# Minibinder design against superoxide dismutase

The target is superoxide dismutase from Pseudomonadota.

Target sequence: MRILCLDIPAPGASLEKYAPHLNAEALHAWGLYKSGFIRDIYFRQDRPGVAIFLECDSVDEAMSVMAEFPLAKAGLLSFECIPLGSFINWENLFAAEFKNKE

Starting binder: HESPAEREARYRRIVDEVFESTKDLVREFLGEDASDAVVRLNIYANVYAVAGDLEMARKYTRLVREALRQ

A model of the two together, with the target as the first chain:
């Protein structure tokens, strides 16, 4: 299933506290990207943070795997994991177009 | 409210503070012969990126790449 993960900074988190972990964080994300667990990752432009798109079996798996990131292990952030489904309204929108072929 | 000059000074302090604890991991990516100056440029790129300033992050990334070609 596709899952959207958004970082939630812990109280008292700061760029100064993040900085020692940033190279390890990127390396960890690379491993997950290379294995196919992370499909896409983006820096948010509305505030400091990330949007990460996963492909995995459940929200519970996503939460367990994301908790292993260096910043999460340091207690500096957690992740909100949101399961996503396909937008079926495209199929519904054009369903009548195919009806007349039969 | 932080001016661009105040931000640069703050990020310089961050890079200075984390350099010794971070340099060996950075050299794993860049090469063991990467100078201290190049390592610092890479840390700047990471700090600006996480802060959401992708323009400055790309600037420092280009500087790292140019320095490694030499």
């Amino acid at each position: 299933m596709r899952i959207l993960c958004l970082d939630i900074p812990a109280p008292g988190a700061s760029l100064e506290k993040y900085a020692p972990h940033l190279n390890a964080e990127a390396l960890h994300a690379w491993g997950l990207y290379k294995s196919g667990f992370i499909r896409d990752i983006y820096f948010r432009q509305d505030r400091p943070g990330v949007a990460i798109f996963l492909e995995c079996d459940s929200v519970d798996e996503a939460m367990s795997v994301m908790a292993e990131f260096p910043l999460a292990k340091a207690g500096l952030l957690s992740f909100e994991c949101i399961p996503l489904g396909s937008f079926i309204n495209w199929e519904n929108l054009f369903a009548a177009e195919f009806k007349n072929k039969e | 409210h932080e001016s661009p000059a105040e931000r640069e000074a703050r990020y310089r302090r961050i890079v200075d503070e984390v350099f010794e604890s971070t340099k060996d991991l950075v050299r794993e990516f860049l090469g063991e012969d990467a100078s201290d100056a190049v390592v610092r440029l890479n840390i700047y790129a990471n700090v600006y990126a996480v802060a959401g300033d992708l323009e400055m992050a790309r600037k420092y990334t280009r500087l790292v790449r140019e320095a490694l070609r030499q």

Every structure and effect described here comes from computer prediction, not measurement.

## The hydrophobic patch at target L15, L22 and F43

The first candidate combines V50T and L54N. Binder V50, in helix 2, packs against target L15, Y18, L22 and F43, while L54, in helix 3, meets target F43 and Q45. Under these changes, predicted binding is essentially unaffected, so the starting design remains the current lead. T50 keeps only target L15 and L22, and N54 hydrogen-bonds to target Q45. The two effects may be small, or they may cancel.

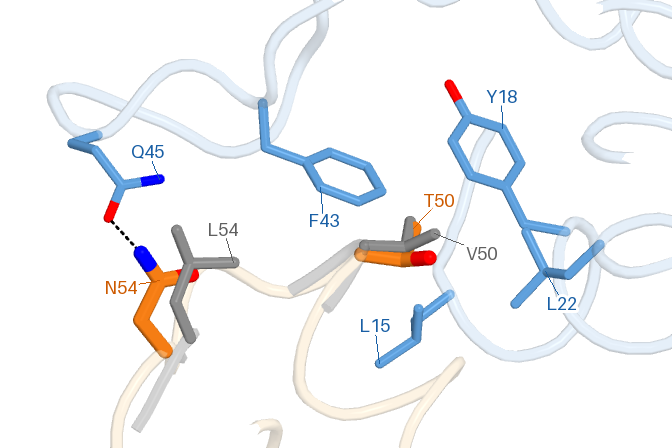
V50T and L54N near target L15, Y18, L22, F43 and Q45, with old side chains in gray, new ones in orange and target residues in blue. Only one of the repeated predictions is pictured each time, with dashes for its possible hydrogen bonds; the discussion ignores those that don't recur across predictions.

Next, V50T is paired with L25M in helix 1, where the leucine rests on target N23 and A24. This variant improves predicted binding and becomes the current lead. M25 keeps the leucine's partners, and T50 again touches only target L15 and L22. The contacts offer no clear reason for the gain, and neither change can take the credit alone.

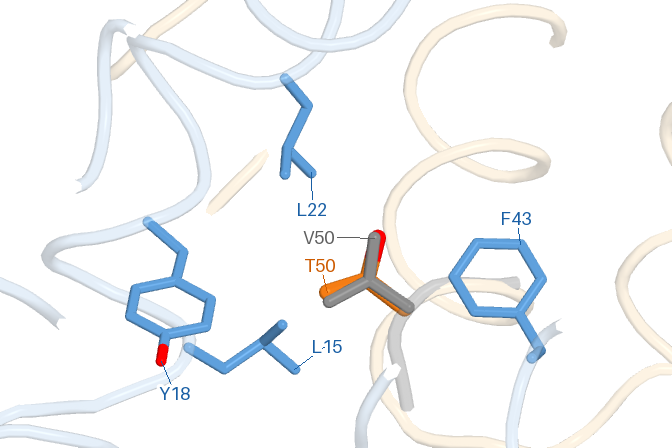
V50T beside target L15, Y18, L22 and F43.

## The target helices from L15 to L27

The following candidate carries T22N, M25L and V47I. Binder T22 lies against target P20, M25 against target N23 and A24, and V47 against target L15. Compared with the current lead, the predicted advantage goes to the variant, and all three changes are carried forward. N22 hydrogen-bonds to the backbone of target P20, the restored L25 keeps the same partners, and the longer I47 adds target A19. Binder N42 also bonds to target N23, and T50 reaches target Y18. The added polar contacts and fuller packing plausibly help together.

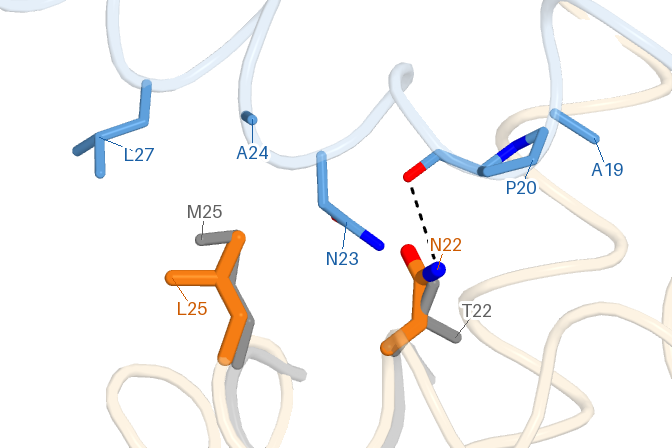
M25L and T22N facing target A19, P20, N23, A24 and L27.

R10I, F29H and N42T alter three different contacts. Binder R10 forms a salt bridge with target E16, F29 covers target L27, and N42 hydrogen-bonds to target N23. If these changes are applied, binding is expected to fall sharply, so the current lead stays. H29 still meets target L27, but I10 and T42 have no stable partner, and binder N46 loses its bond to target N23. Binder E17 also ends up near target E16, so an attraction between charges probably gives way to a repulsion.

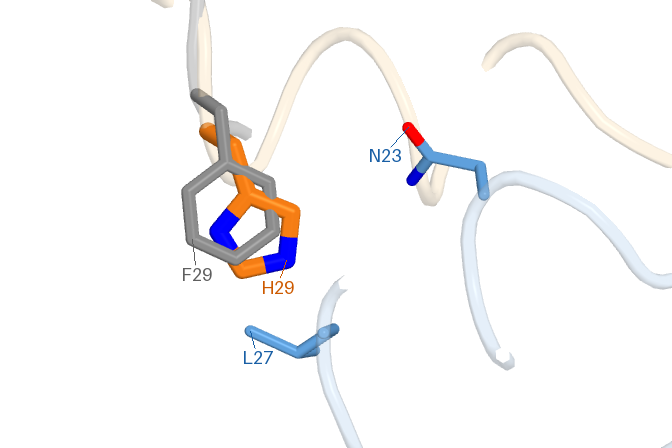
F29H next to target N23 and L27.

Another candidate brings together V18G, I47L and T50V. Binder V18 sits on target A19 and P20, I47 on target L15 and A19, and T50 on target L15, Y18 and L22. The predicted call is weaker binding, and the changes are dropped. G18 makes no lasting contact, L47 trades target A19 for L22, and V50 touches target L22 and F43. Binder N22 moves its backbone bond from target P20 to A19, and N42 lets go of target N23. Glycine removes a packing side chain and tends to destabilize helices, which may contribute.

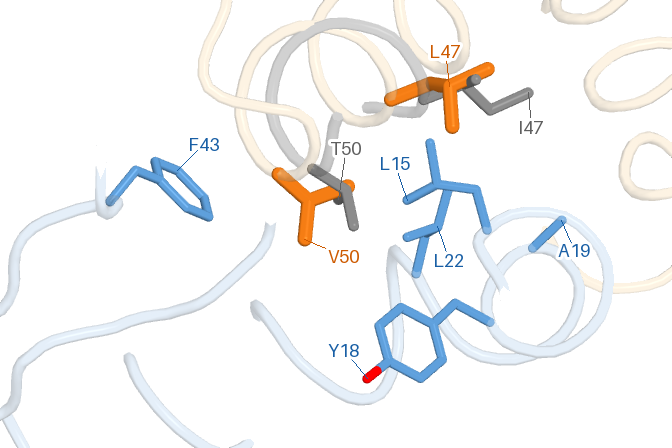
T50V and I47L among target L15, Y18, A19, L22 and F43.

R10E, I47M and A49Q replace the binder's salt-bridge partner for target E16, the isoleucine on target L15 and A19, and the alanine on target F43. Under this set, modelled binding is much worse, and the current lead is kept. M47 and Q49 retain their partners, but E10 has none. Binder R13 takes over the bridge to target E16, with E17 close by, while the N42 bond to target N23 and some packing by V18 and L54 disappear. Extra negative charge near a target glutamate is a likely cost, though it is not isolated here.

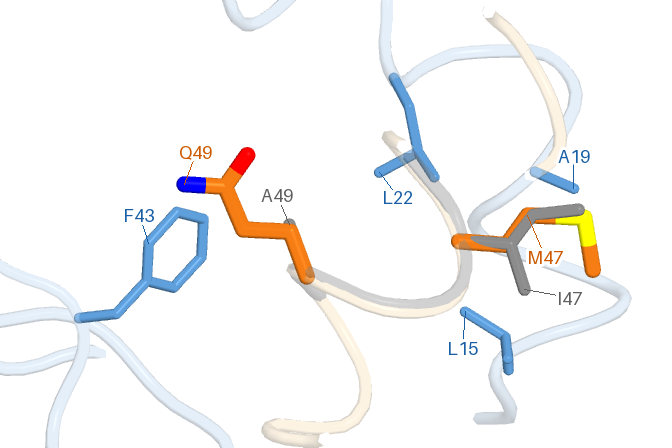
I47M and A49Q near target L15, A19, L22 and F43.

## The end of binder helix 2 and the loop after it

G52R changes a binder loop glycine that only grazes target Q45. It greatly reduces predicted binding and is not kept. R52 hydrogen-bonds to the backbone of target Q45 and lies along target Q45, R47 and P48. However, three existing contacts vanish: binder N42 with target N23, T50 with target Y18, and L54 with target F43. The arginine may push the binder out of position, or the loop may need a backbone shape that glycine adopts most easily.

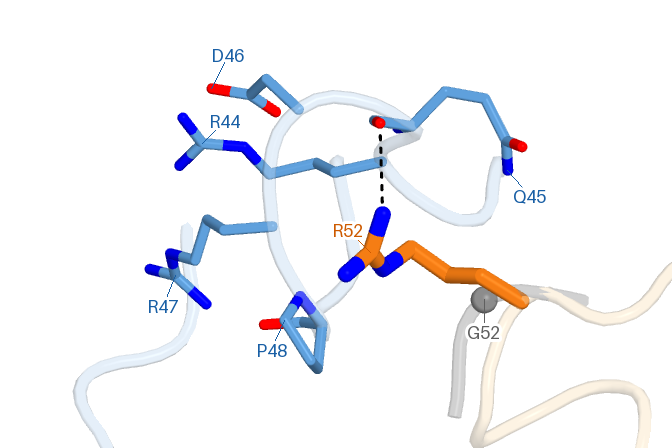
G52R alongside target R44, Q45, D46, R47 and P48.

T50A shortens the binder side chain that touches target L15, Y18 and L22. Against the current lead, the predicted edge lies with the variant, which takes its place. A50 touches only target L22, so the gain comes with fewer partners at this position. Alanine favors helices and avoids burying a hydroxyl, and its small size may let helix 2 settle more comfortably against the target.

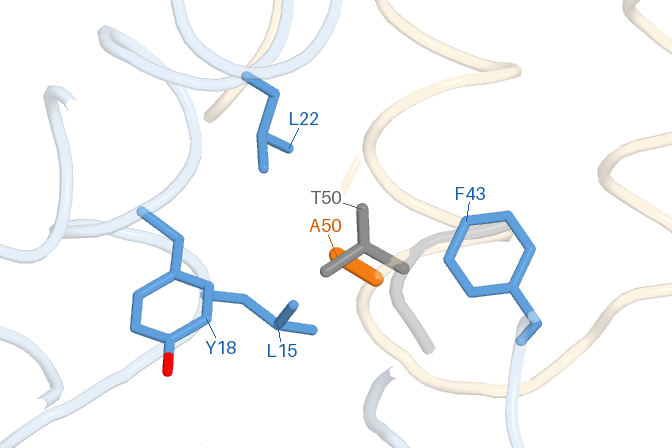
T50A facing target L15, Y18, L22 and F43.

A50E puts a glutamate where that alanine meets target L22. With it, binding is expected to drop steeply, so A50 stays. E50 reaches target L15, Y18 and L22, while binder I47 loses target A19. Burying a longer, charged side chain among hydrophobic residues probably costs more than the extra contact returns.

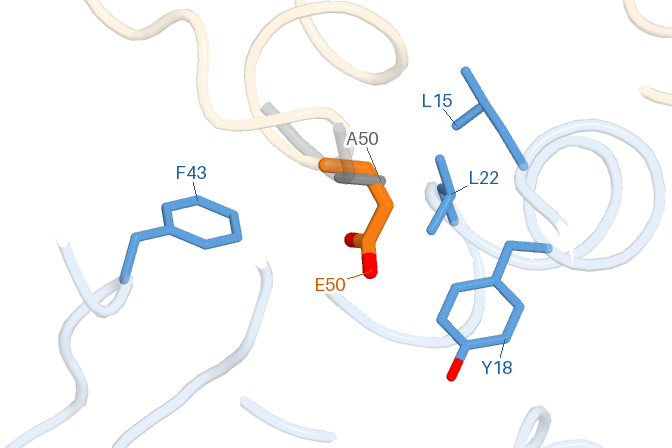
A50E beside target L15, Y18, L22 and F43.

V26N, N46T and A49I come next. Binder V26 brushes target N23, N46 packs against target L22 and hydrogen-bonds to N23, and A49 rests on target F43. The prediction is far weaker binding, and the current lead stands. N26 gains a bond to target N23, but T46 and N42 make none, and I47 leaves target A19. I49 still meets target F43. Two new beta-branched side chains may strain or crowd helix 2.

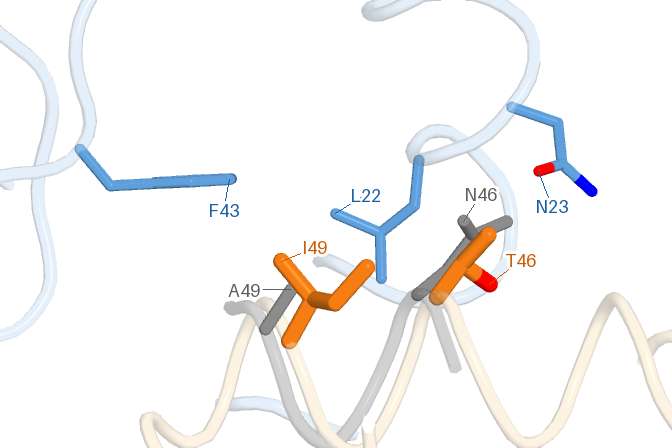
N46T and A49I near target L22, N23 and F43.

The next candidate has L25T, A50Y and G52L. Binder L25 covers target N23 and A24, A50 touches target L22, and G52 skims target P48. Under these changes, computed binding is far worse, and none is retained. T25 keeps its partners, Y50 spreads over target L15, Y18, L22 and P48, and L52 meets target R47 and P48. Meanwhile, binder I47 loses target A19 and L54 loses target F43. As with E50 and R52, added bulk here seems to displace existing packing.

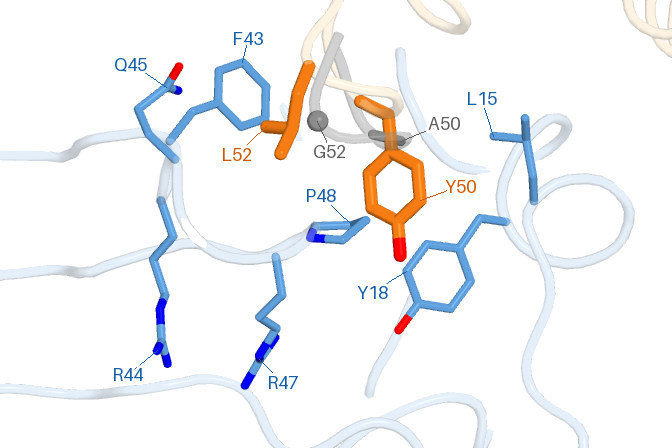
A50Y and G52L among target L15, Y18, F43, R44, Q45, R47 and P48.

## Target N23 and the flanking contacts

V26H enlarges a binder residue that has only glancing contact with target N23. The variant lowers predicted binding and is set aside. H26 and F29 now both press on target N23, while binder L25 loses contact with it. The ring may disturb a good fit without supplying a hydrogen bond in return.

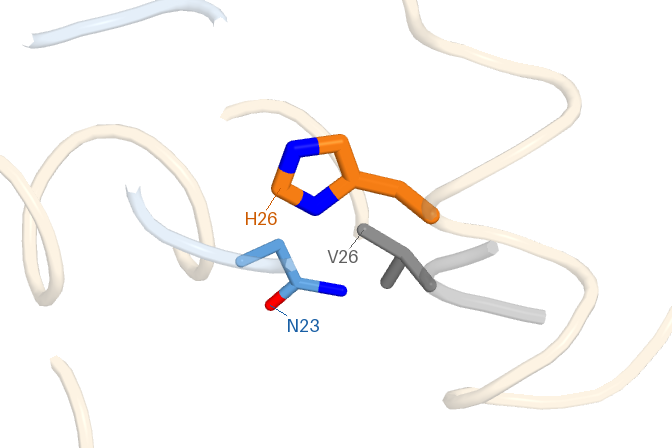
V26H next to target N23.

F29I, N46F and I47V are tried together. Binder F29 lies on target L27, N46 engages target L22 and N23, and I47 touches target A19. The predicted comparison is about a tie, so the current lead is unchanged. I29 keeps target L27, and V47 shifts to target L15. F46 has no hydrogen bond but covers target L22, N23 and A26, so broader packing may make up for the lost polar contact.

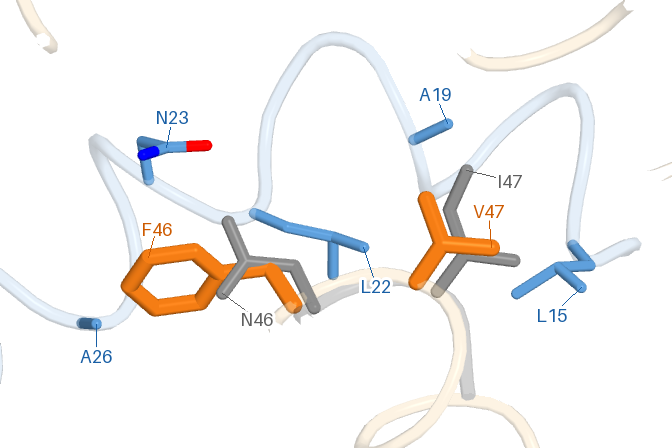
N46F and I47V near target L15, A19, L22, N23 and A26.

F29M and N46T again change the binder's contact with target L27 and its link to target L22 and N23. If both are applied, predicted binding stays roughly flat, and the current lead is retained. M29 touches target N23 as well as L27, while T46 keeps only target L22. The N46 hydrogen bond thus appears dispensable, and N46T alone is unlikely to explain the earlier loss with V26N and A49I.

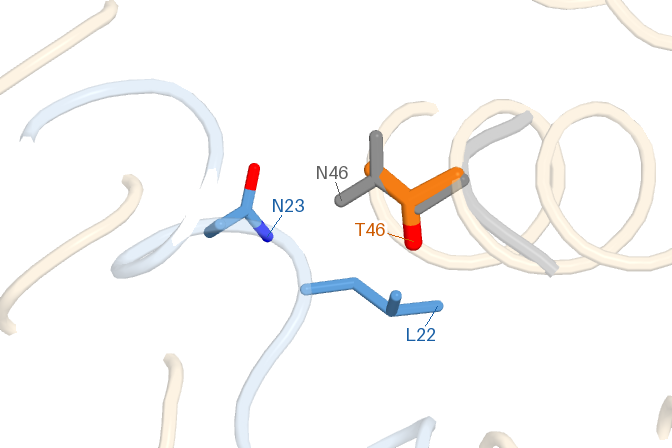
N46T beside target L22 and N23.

Another combination is N22W, L25R and I47W. Binder N22 hydrogen-bonds to target N23 and the backbone of P20, L25 rests on target N23 and A24, and I47 meets target A19. The predicted call is a severe loss of binding, and the changes are discarded. The variant has no reliably modelled placement on the target, so its contacts cannot be read. Two tryptophans and an arginine may simply be too large for this surface.

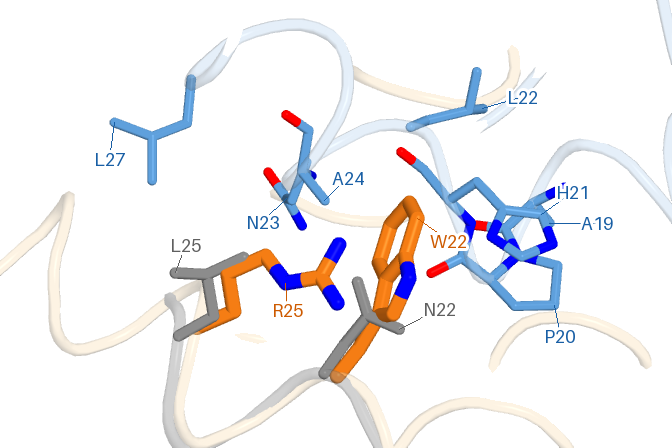
N22W and L25R, with the variant overlaid on the earlier design's pose, near target A19, P20, H21, L22, N23, A24 and L27.

R10V, V26T and N42M replace the binder's salt bridge to target E16, its light touch on target N23 and a hydrogen bond to that same asparagine. Under these changes, predicted binding is much worse, and the current lead stays. V10 has no stable contact and M42 hardly reaches target N23, although T26 bonds to it. That new bond apparently cannot offset losing both the R10 and N42 interactions.

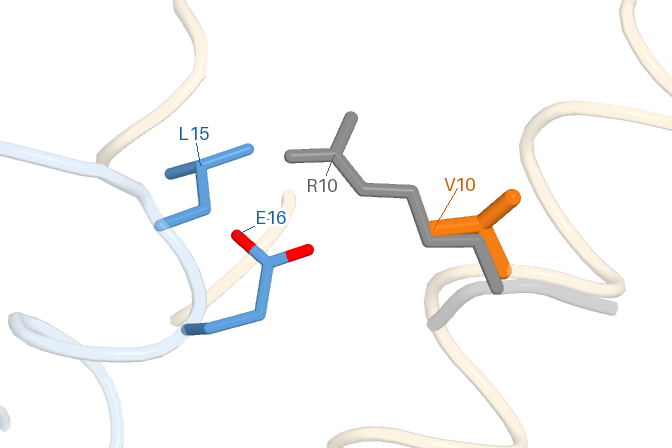
R10V near target L15 and E16.

## The whole interface

The best design is the candidate that introduced T50A. It differs from the start by T22N, V47I and V50A, and it is predicted to bind far better, with a confidently modelled interface.

Final binder: HESPAEREARYRRIVDEVFESNKDLVREFLGEDASDAVVRLNIYANIYAAAGDLEMARKYTRLVREALRQ

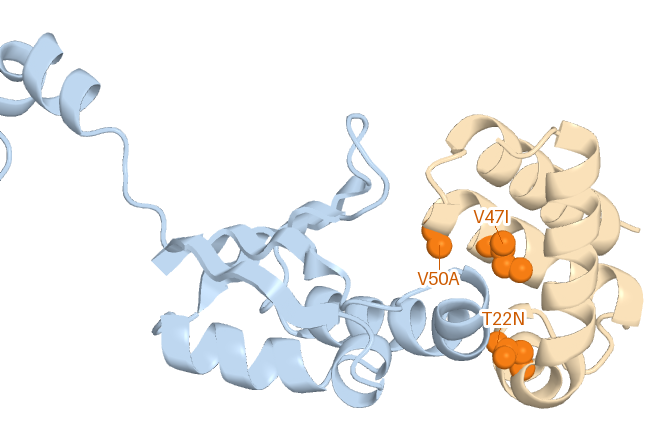
The final complex, with the target in pale blue, the binder in pale orange and side chains that differ from the start as orange spheres.

## What this target wants

The predictions favor a close-fitting hydrophobic face. Binder Y11, I14 and A51 cover target L15, V18 and I47 meet target A19, and L25 and F29 reach target A24 and L27. Binder A49 and L54 rest on target F43. Position 50, against target L22, does best with a small alanine, and position 52 fares best as glycine.

They also favor a few polar anchors: binder R10 opposite target E16, N22 bonding to target N23 and the P20 backbone, and N42 bonding to target N23. Evidence for each comes from combined changes. Positions 29, 46 and 47 look more flexible, accepting other moderate hydrophobic residues at 29 and 47, and phenylalanine or threonine at 46.

The predictions argue against charge or bulk at binder positions 50 and 52, histidine at 26, extra negative charge near target E16, and very large side chains introduced together at 22, 25 and 47. New contacts tend not to pay when they displace existing ones.